The target is the biotin/lipoyl attachment protein from Bacillus subtilis.

Target sequence: TVSIQMAGNLWKVHVKAGDQIEKGQEVAILESMKMEIPIVADRSGIVKEVKKKEGDFVNEGDVLLELSNSTQ

Starting minibinder sequence: SFIKDLEEAKNFLEELYKKGKKGKKEEINNIILRVLQNHSSQVDEEIKEKFKKLFKIIRKLIKDEEKFKKYYKQIIDVLQEMINILKEQSN

All structures and outcomes described here are computed predictions, plausible but untested by experiment.

In the first trial, N29V+Q37N+F55R ranks far worse than the starting sequence, which remains the parent sequence. Before the edits, binder N29 and Q37 on helix 2 hydrogen-bond to the backbone of target P38 and Q5, respectively, and F55 on helix 3 lies against target M35, I37 and P38. The variant cannot be placed reliably on the target, so its contacts are unknown. A charged arginine probably suits that nonpolar patch poorly, but any of the edits could contribute.

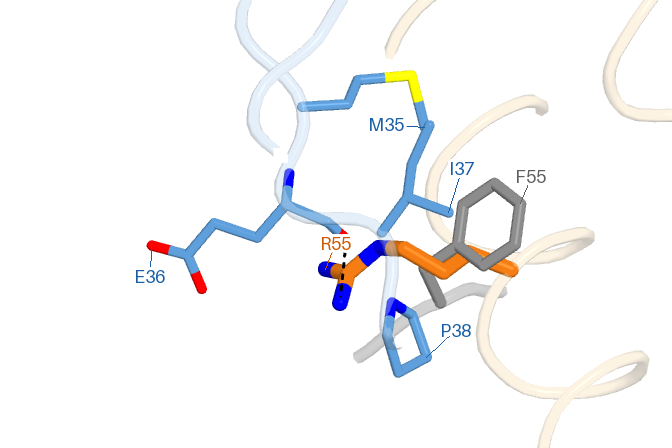
F55R beside target M35, E36, I37 and P38, with the old side chain in gray, the new one in orange and target residues in blue. Each close-up shows one of several predicted models, with close polar atoms joined by dashes; some don't hold up in repeat predictions, and the text doesn't count them.

Trial 2 makes the single edit E26A, and predicted affinity increases. Binder E26, on helix 2, rests against target V40 and D42, while the alanine touches only D42. Removing a carboxylate from beside an aspartate likely relieves charge repulsion, which appears to outweigh the lost packing, including that of binder I62 against target P38. E26A is carried forward.

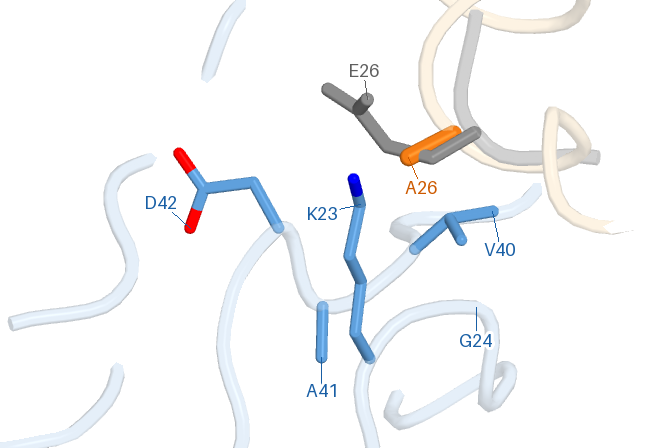
E26A with target K23, G24, V40, A41 and D42.

K25N+R59K, in trial 3, leaves the ranking about the same and is not retained. On helix 2, N25 keeps the lysine's contact with target G24 and adds a hydrogen bond to its backbone. On helix 3, R59 forms salt bridges with target E26 and E36 and touches I29 and P38, whereas K59 reaches only E26 and P38. The gain and the loss may cancel, or neither may matter much.

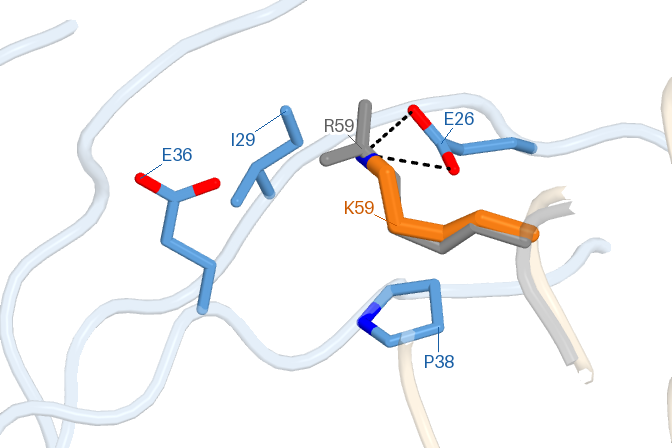
R59K with target E26, I29, E36 and P38.

The variant in trial 4, N29V+K52N, is predicted to bind more weakly, so the parent sequence stands. Valine preserves the contact with target V40, but its side chain cannot make the asparagine's hydrogen bond to the P38 backbone. On helix 3, K52 lies against target M35, while the shorter N52 only grazes M35 and E36; binder K48 also loses touch with M35. Either the missing hydrogen bond or the looser packing could be responsible.

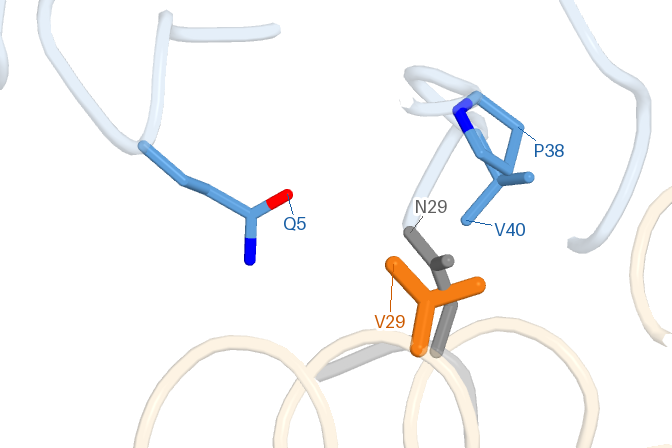
N29V with target Q5, P38 and V40.

Trial 5 introduces K25E+Q37K+S40A, all on helix 2, and ranks slightly better. In the parent sequence, Q37 now hydrogen-bonds to target E60, and lysine replaces this with a salt bridge and side-chain packing. A40 settles against target M33, which the serine only brushed, while E25 largely gives up the contact with target G24. Elsewhere, the binder G23 backbone gains a hydrogen bond to target K23, binder K24 comes close to that same positive charge, and binder A26 meets target V40. Charge pairing at E60 and a nonpolar neighbor for M33 are both plausible benefits, though neither is isolated. All three edits are kept.

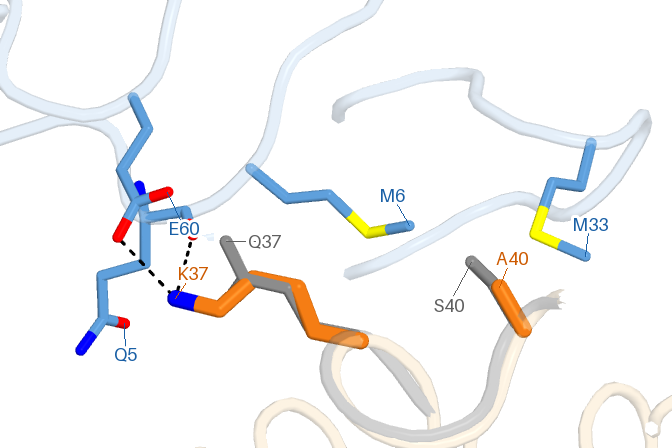
Q37K and S40A with target Q5, M6, M33 and E60.

With L33I+E65K in trial 6, the binder is predicted to bind more tightly, and this variant becomes the parent sequence. On helix 2, I33 covers target Q5, M6 and I37, as the leucine did. In a binder loop, E65 has no stable partner, whereas K65 hydrogen-bonds to the backbone of target G24. The gain could reflect that bond, the charge reversal or a better fit of the branched isoleucine.

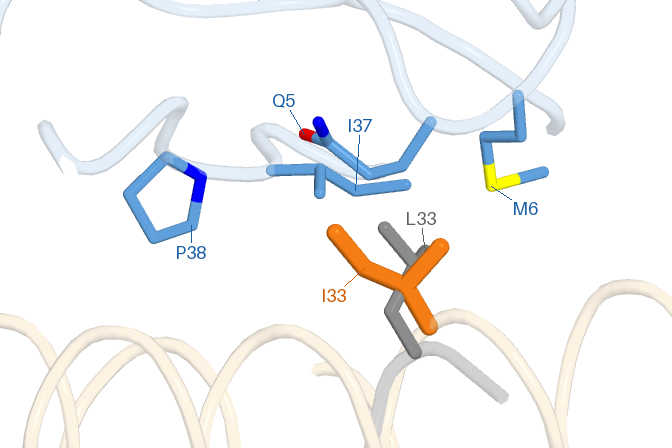
L33I with target Q5, M6, I37 and P38.

In trial 7, G23R+K52M is predicted to be tolerated, with no clear change in rank. Loop residue R23 keeps the glycine's main-chain hydrogen bond to target K23 and adds a bond to that residue's backbone. M52 contacts target M35 just as the lysine did. Binder K24 moves away from the like charge of target K23, but binder K65 loses its bond to target G24. These shifts bring no net benefit, and neither edit is kept.

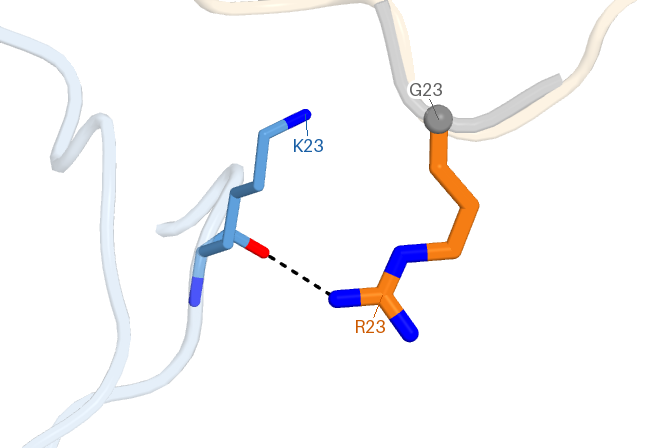
G23R with target K23.

Predicted affinity increases slightly with K37R+K48W in trial 8. R37 maintains the packing and salt bridge with target E60 and also hydrogen-bonds to the Q5 backbone. On helix 3, K48 touches only target M35, while W48 spreads over K34 and M35 and hydrogen-bonds to the M33 backbone. Tryptophan offers a broad ring together with an NH donor, which may suit this mix of long side chains and accessible backbone. Both edits enter the parent sequence, their separate contributions unresolved.

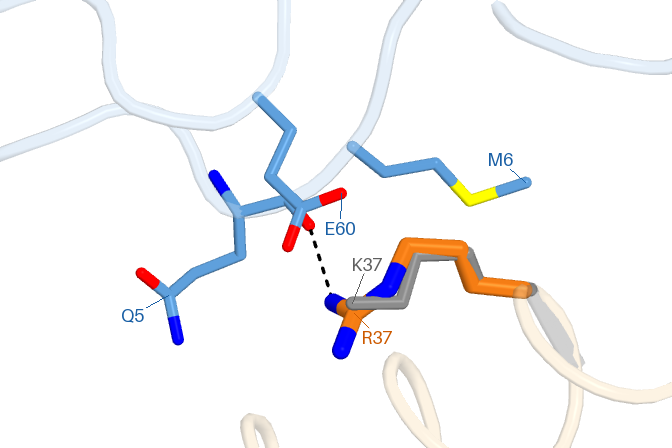
K37R with target Q5, M6 and E60.

Trial 9, R37K+W48L, ranks slightly worse and is set aside. Here K37 makes the same contacts as the arginine, so the bond to the target Q5 backbone does not require arginine. L48 retains target M35 but loses K34 and the bond to the M33 backbone. This suggests that the tryptophan is the more important loss, although binder V43 also leaves target M33 and binder G23 no longer bonds to target K23.

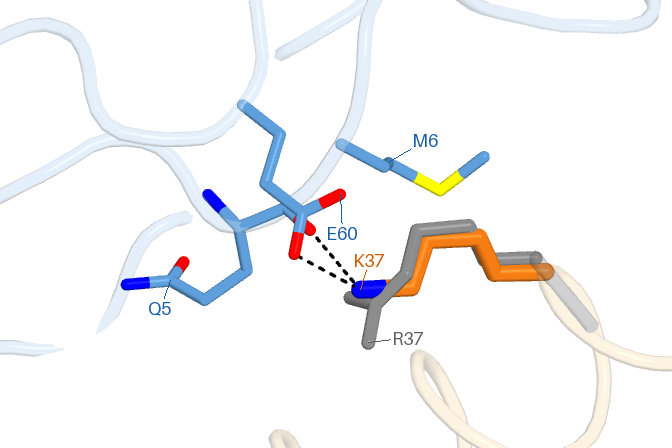
R37K with target Q5, M6 and E60.

R59M alone, in trial 10, leaves predicted affinity essentially unchanged. Methionine lies against target E36 and P38, giving up the arginine's salt bridges to E26 and E36 and its contact with I29. Binder R37 gains target M6, while binder I62 loses target V40 and binder K65 loses its bond to target G24. Together with trial 3, this suggests that the salt bridges add little, perhaps because water competes for them, and that a long side chain reaching P38 is enough. The parent sequence keeps R59.

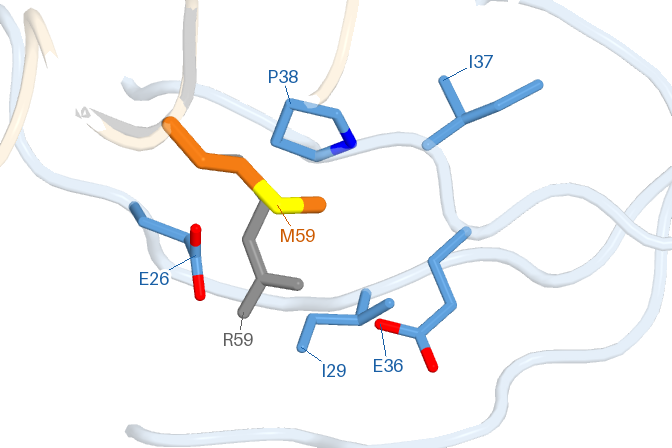
R59M with target E26, I29, E36, I37 and P38.

In trial 11, N30Q+K52M ranks level with the parent sequence and is not adopted. On helix 2, the longer Q30 rests against target Q5, which N30 hardly reaches, but the closer contact brings no evident advantage. M52 again preserves the contact with target M35, which suggests that the lysine contributes through its aliphatic stem more than its charge.

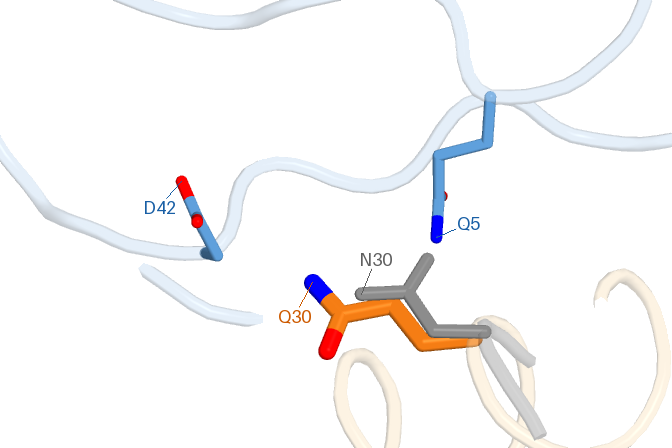
N30Q with target Q5 and D42.

Trial 12 tests N29L, which is predicted to be damaging. Leucine sits against target P38 and V40 but cannot hydrogen-bond to the P38 backbone. Nearby, binder G23, A26 and I62 lose their contacts with target K23, V40 and E26, respectively, although I62 gains P38. Every variant with a nonpolar residue at binder position 29 ranks worse, and this one isolates the position. The asparagine's hydrogen bond probably helps to seat helix 2, and N29 stays.

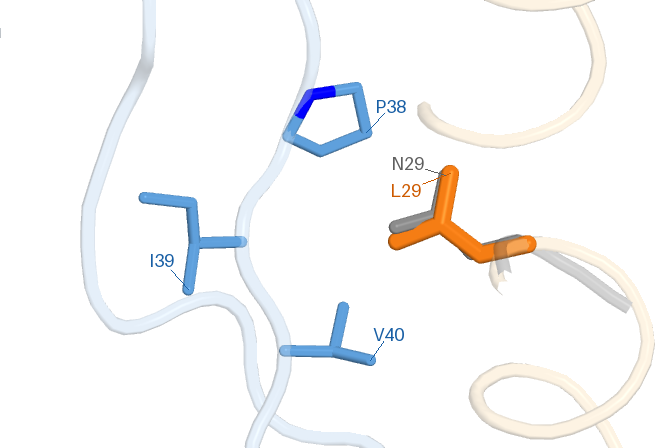
N29L with target P38, I39 and V40.

K65L, in trial 13, ranks far worse and is discarded. Leucine lacks the amino group with which lysine can bond to the target G24 backbone, and the variant has no dependable binding geometry from which to read new contacts. That bond also disappears in trials 7 and 10 without a penalty, so its loss alone does not explain the result. The loop may need a charged or polar residue for other reasons.

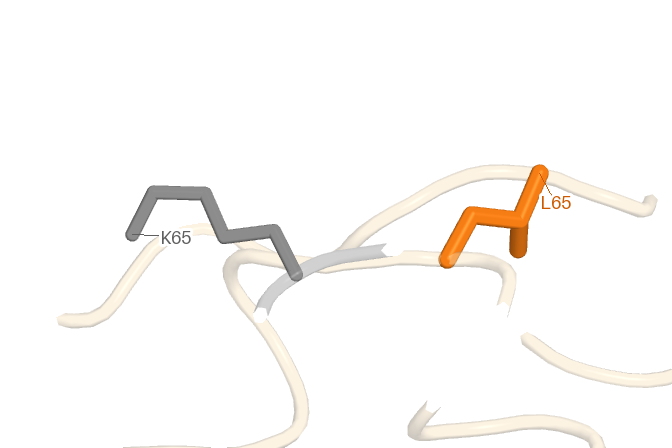
K65L, with the old binder laid onto the new pose and no target residue near enough to be drawn.

Predicted affinity decreases sharply with I62F in trial 14. On helix 3, I62 contacts target E26 and V40, and phenylalanine keeps these while adding P38. Binder R37 also gains target M6. However, binder G23 loses its hydrogen bond to target K23, binder K24 moves away from that lysine, and binder A26 leaves target V40. The larger ring may wedge this end of the interface apart, though the contacts only partly explain so large a drop. I62 is retained.

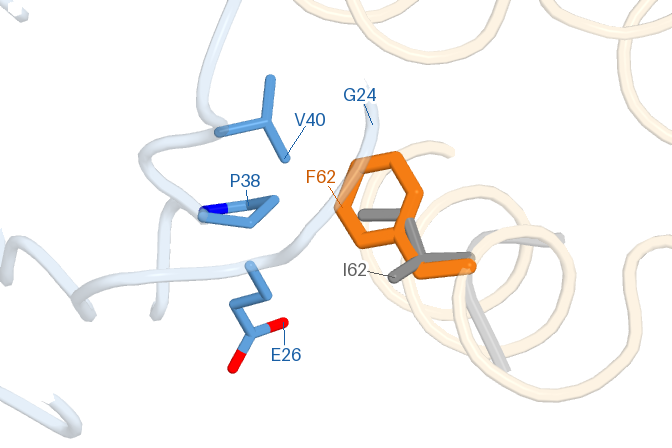
I62F with target G24, E26, P38 and V40.

In trial 15, L36M+I62E ranks worse, leaving the parent sequence unchanged. On helix 2, M36 keeps the leucine's contacts with target M6, M33 and M35 and extends to I37. E62 loses the isoleucine's packing and puts a negative charge next to target E26, while binder K52 and R59 lose contact with target M35 and I29, respectively. Repulsion and lost packing at position 62 are the likelier causes, but a cost from L36M cannot be excluded.

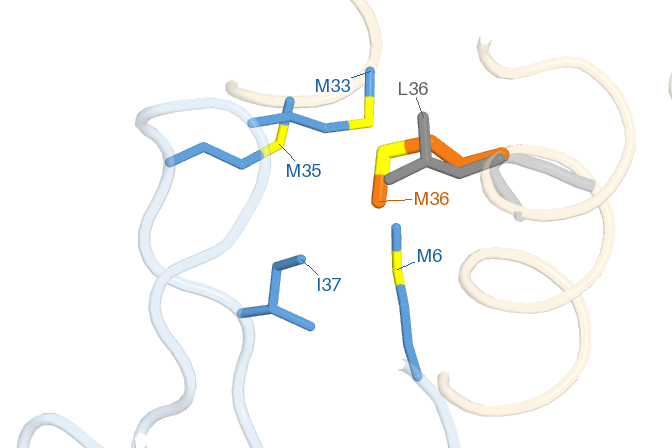
L36M with target M6, M33, M35 and I37.

The best design overall is the variant from trial 8, which carries K25E+E26A+L33I+Q37R+S40A+K48W+E65K. It ranks far better than the starting sequence, and its interface is predicted with confidence.

Final sequence: SFIKDLEEAKNFLEELYKKGKKGKEAEINNIIIRVLRNHASQVDEEIWEKFKKLFKIIRKLIKDKEKFKKYYKQIIDVLQEMINILKEQSN

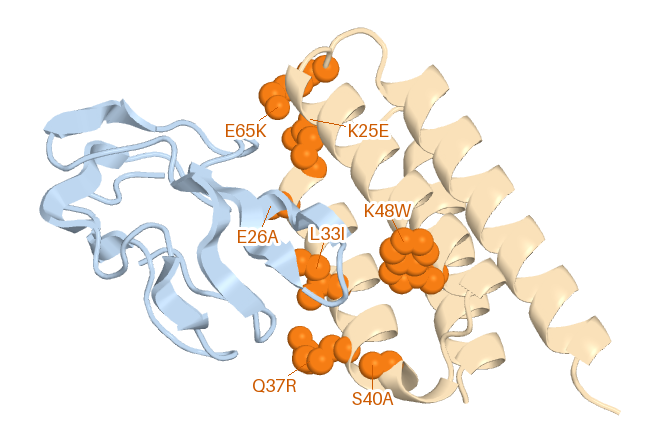
The final complex, with the target in pale blue, the binder in pale orange and the side chains that differ from the start as orange spheres.

The predictions favor a binder that covers the target's nonpolar surface at M6, M33, M35, I37 and P38 with aliphatic and aromatic side chains. Binder I33, L36, A40, V43, W48, F51 and F55 provide this cover, although none is tested alone. Around them, the favored designs hydrogen-bond to the target backbone, with the strongest support for asparagine at binder position 29 and more tentative support for tryptophan at 48. They also have a small, neutral residue at 26 beside target D42, a positive residue at 37 facing target E60, a medium-sized aliphatic residue at 62 and lysine at 65. Binder positions 52 and 59 accept other long side chains, and added contacts at 23, 25 and 30 show no clear benefit.

The predictions disfavor nonpolar replacements for binder N29, a bulky ring at 62 and leucine at 65. They also argue against acidic residues facing target D42 or E26 and, less certainly, against a charge in place of binder F55.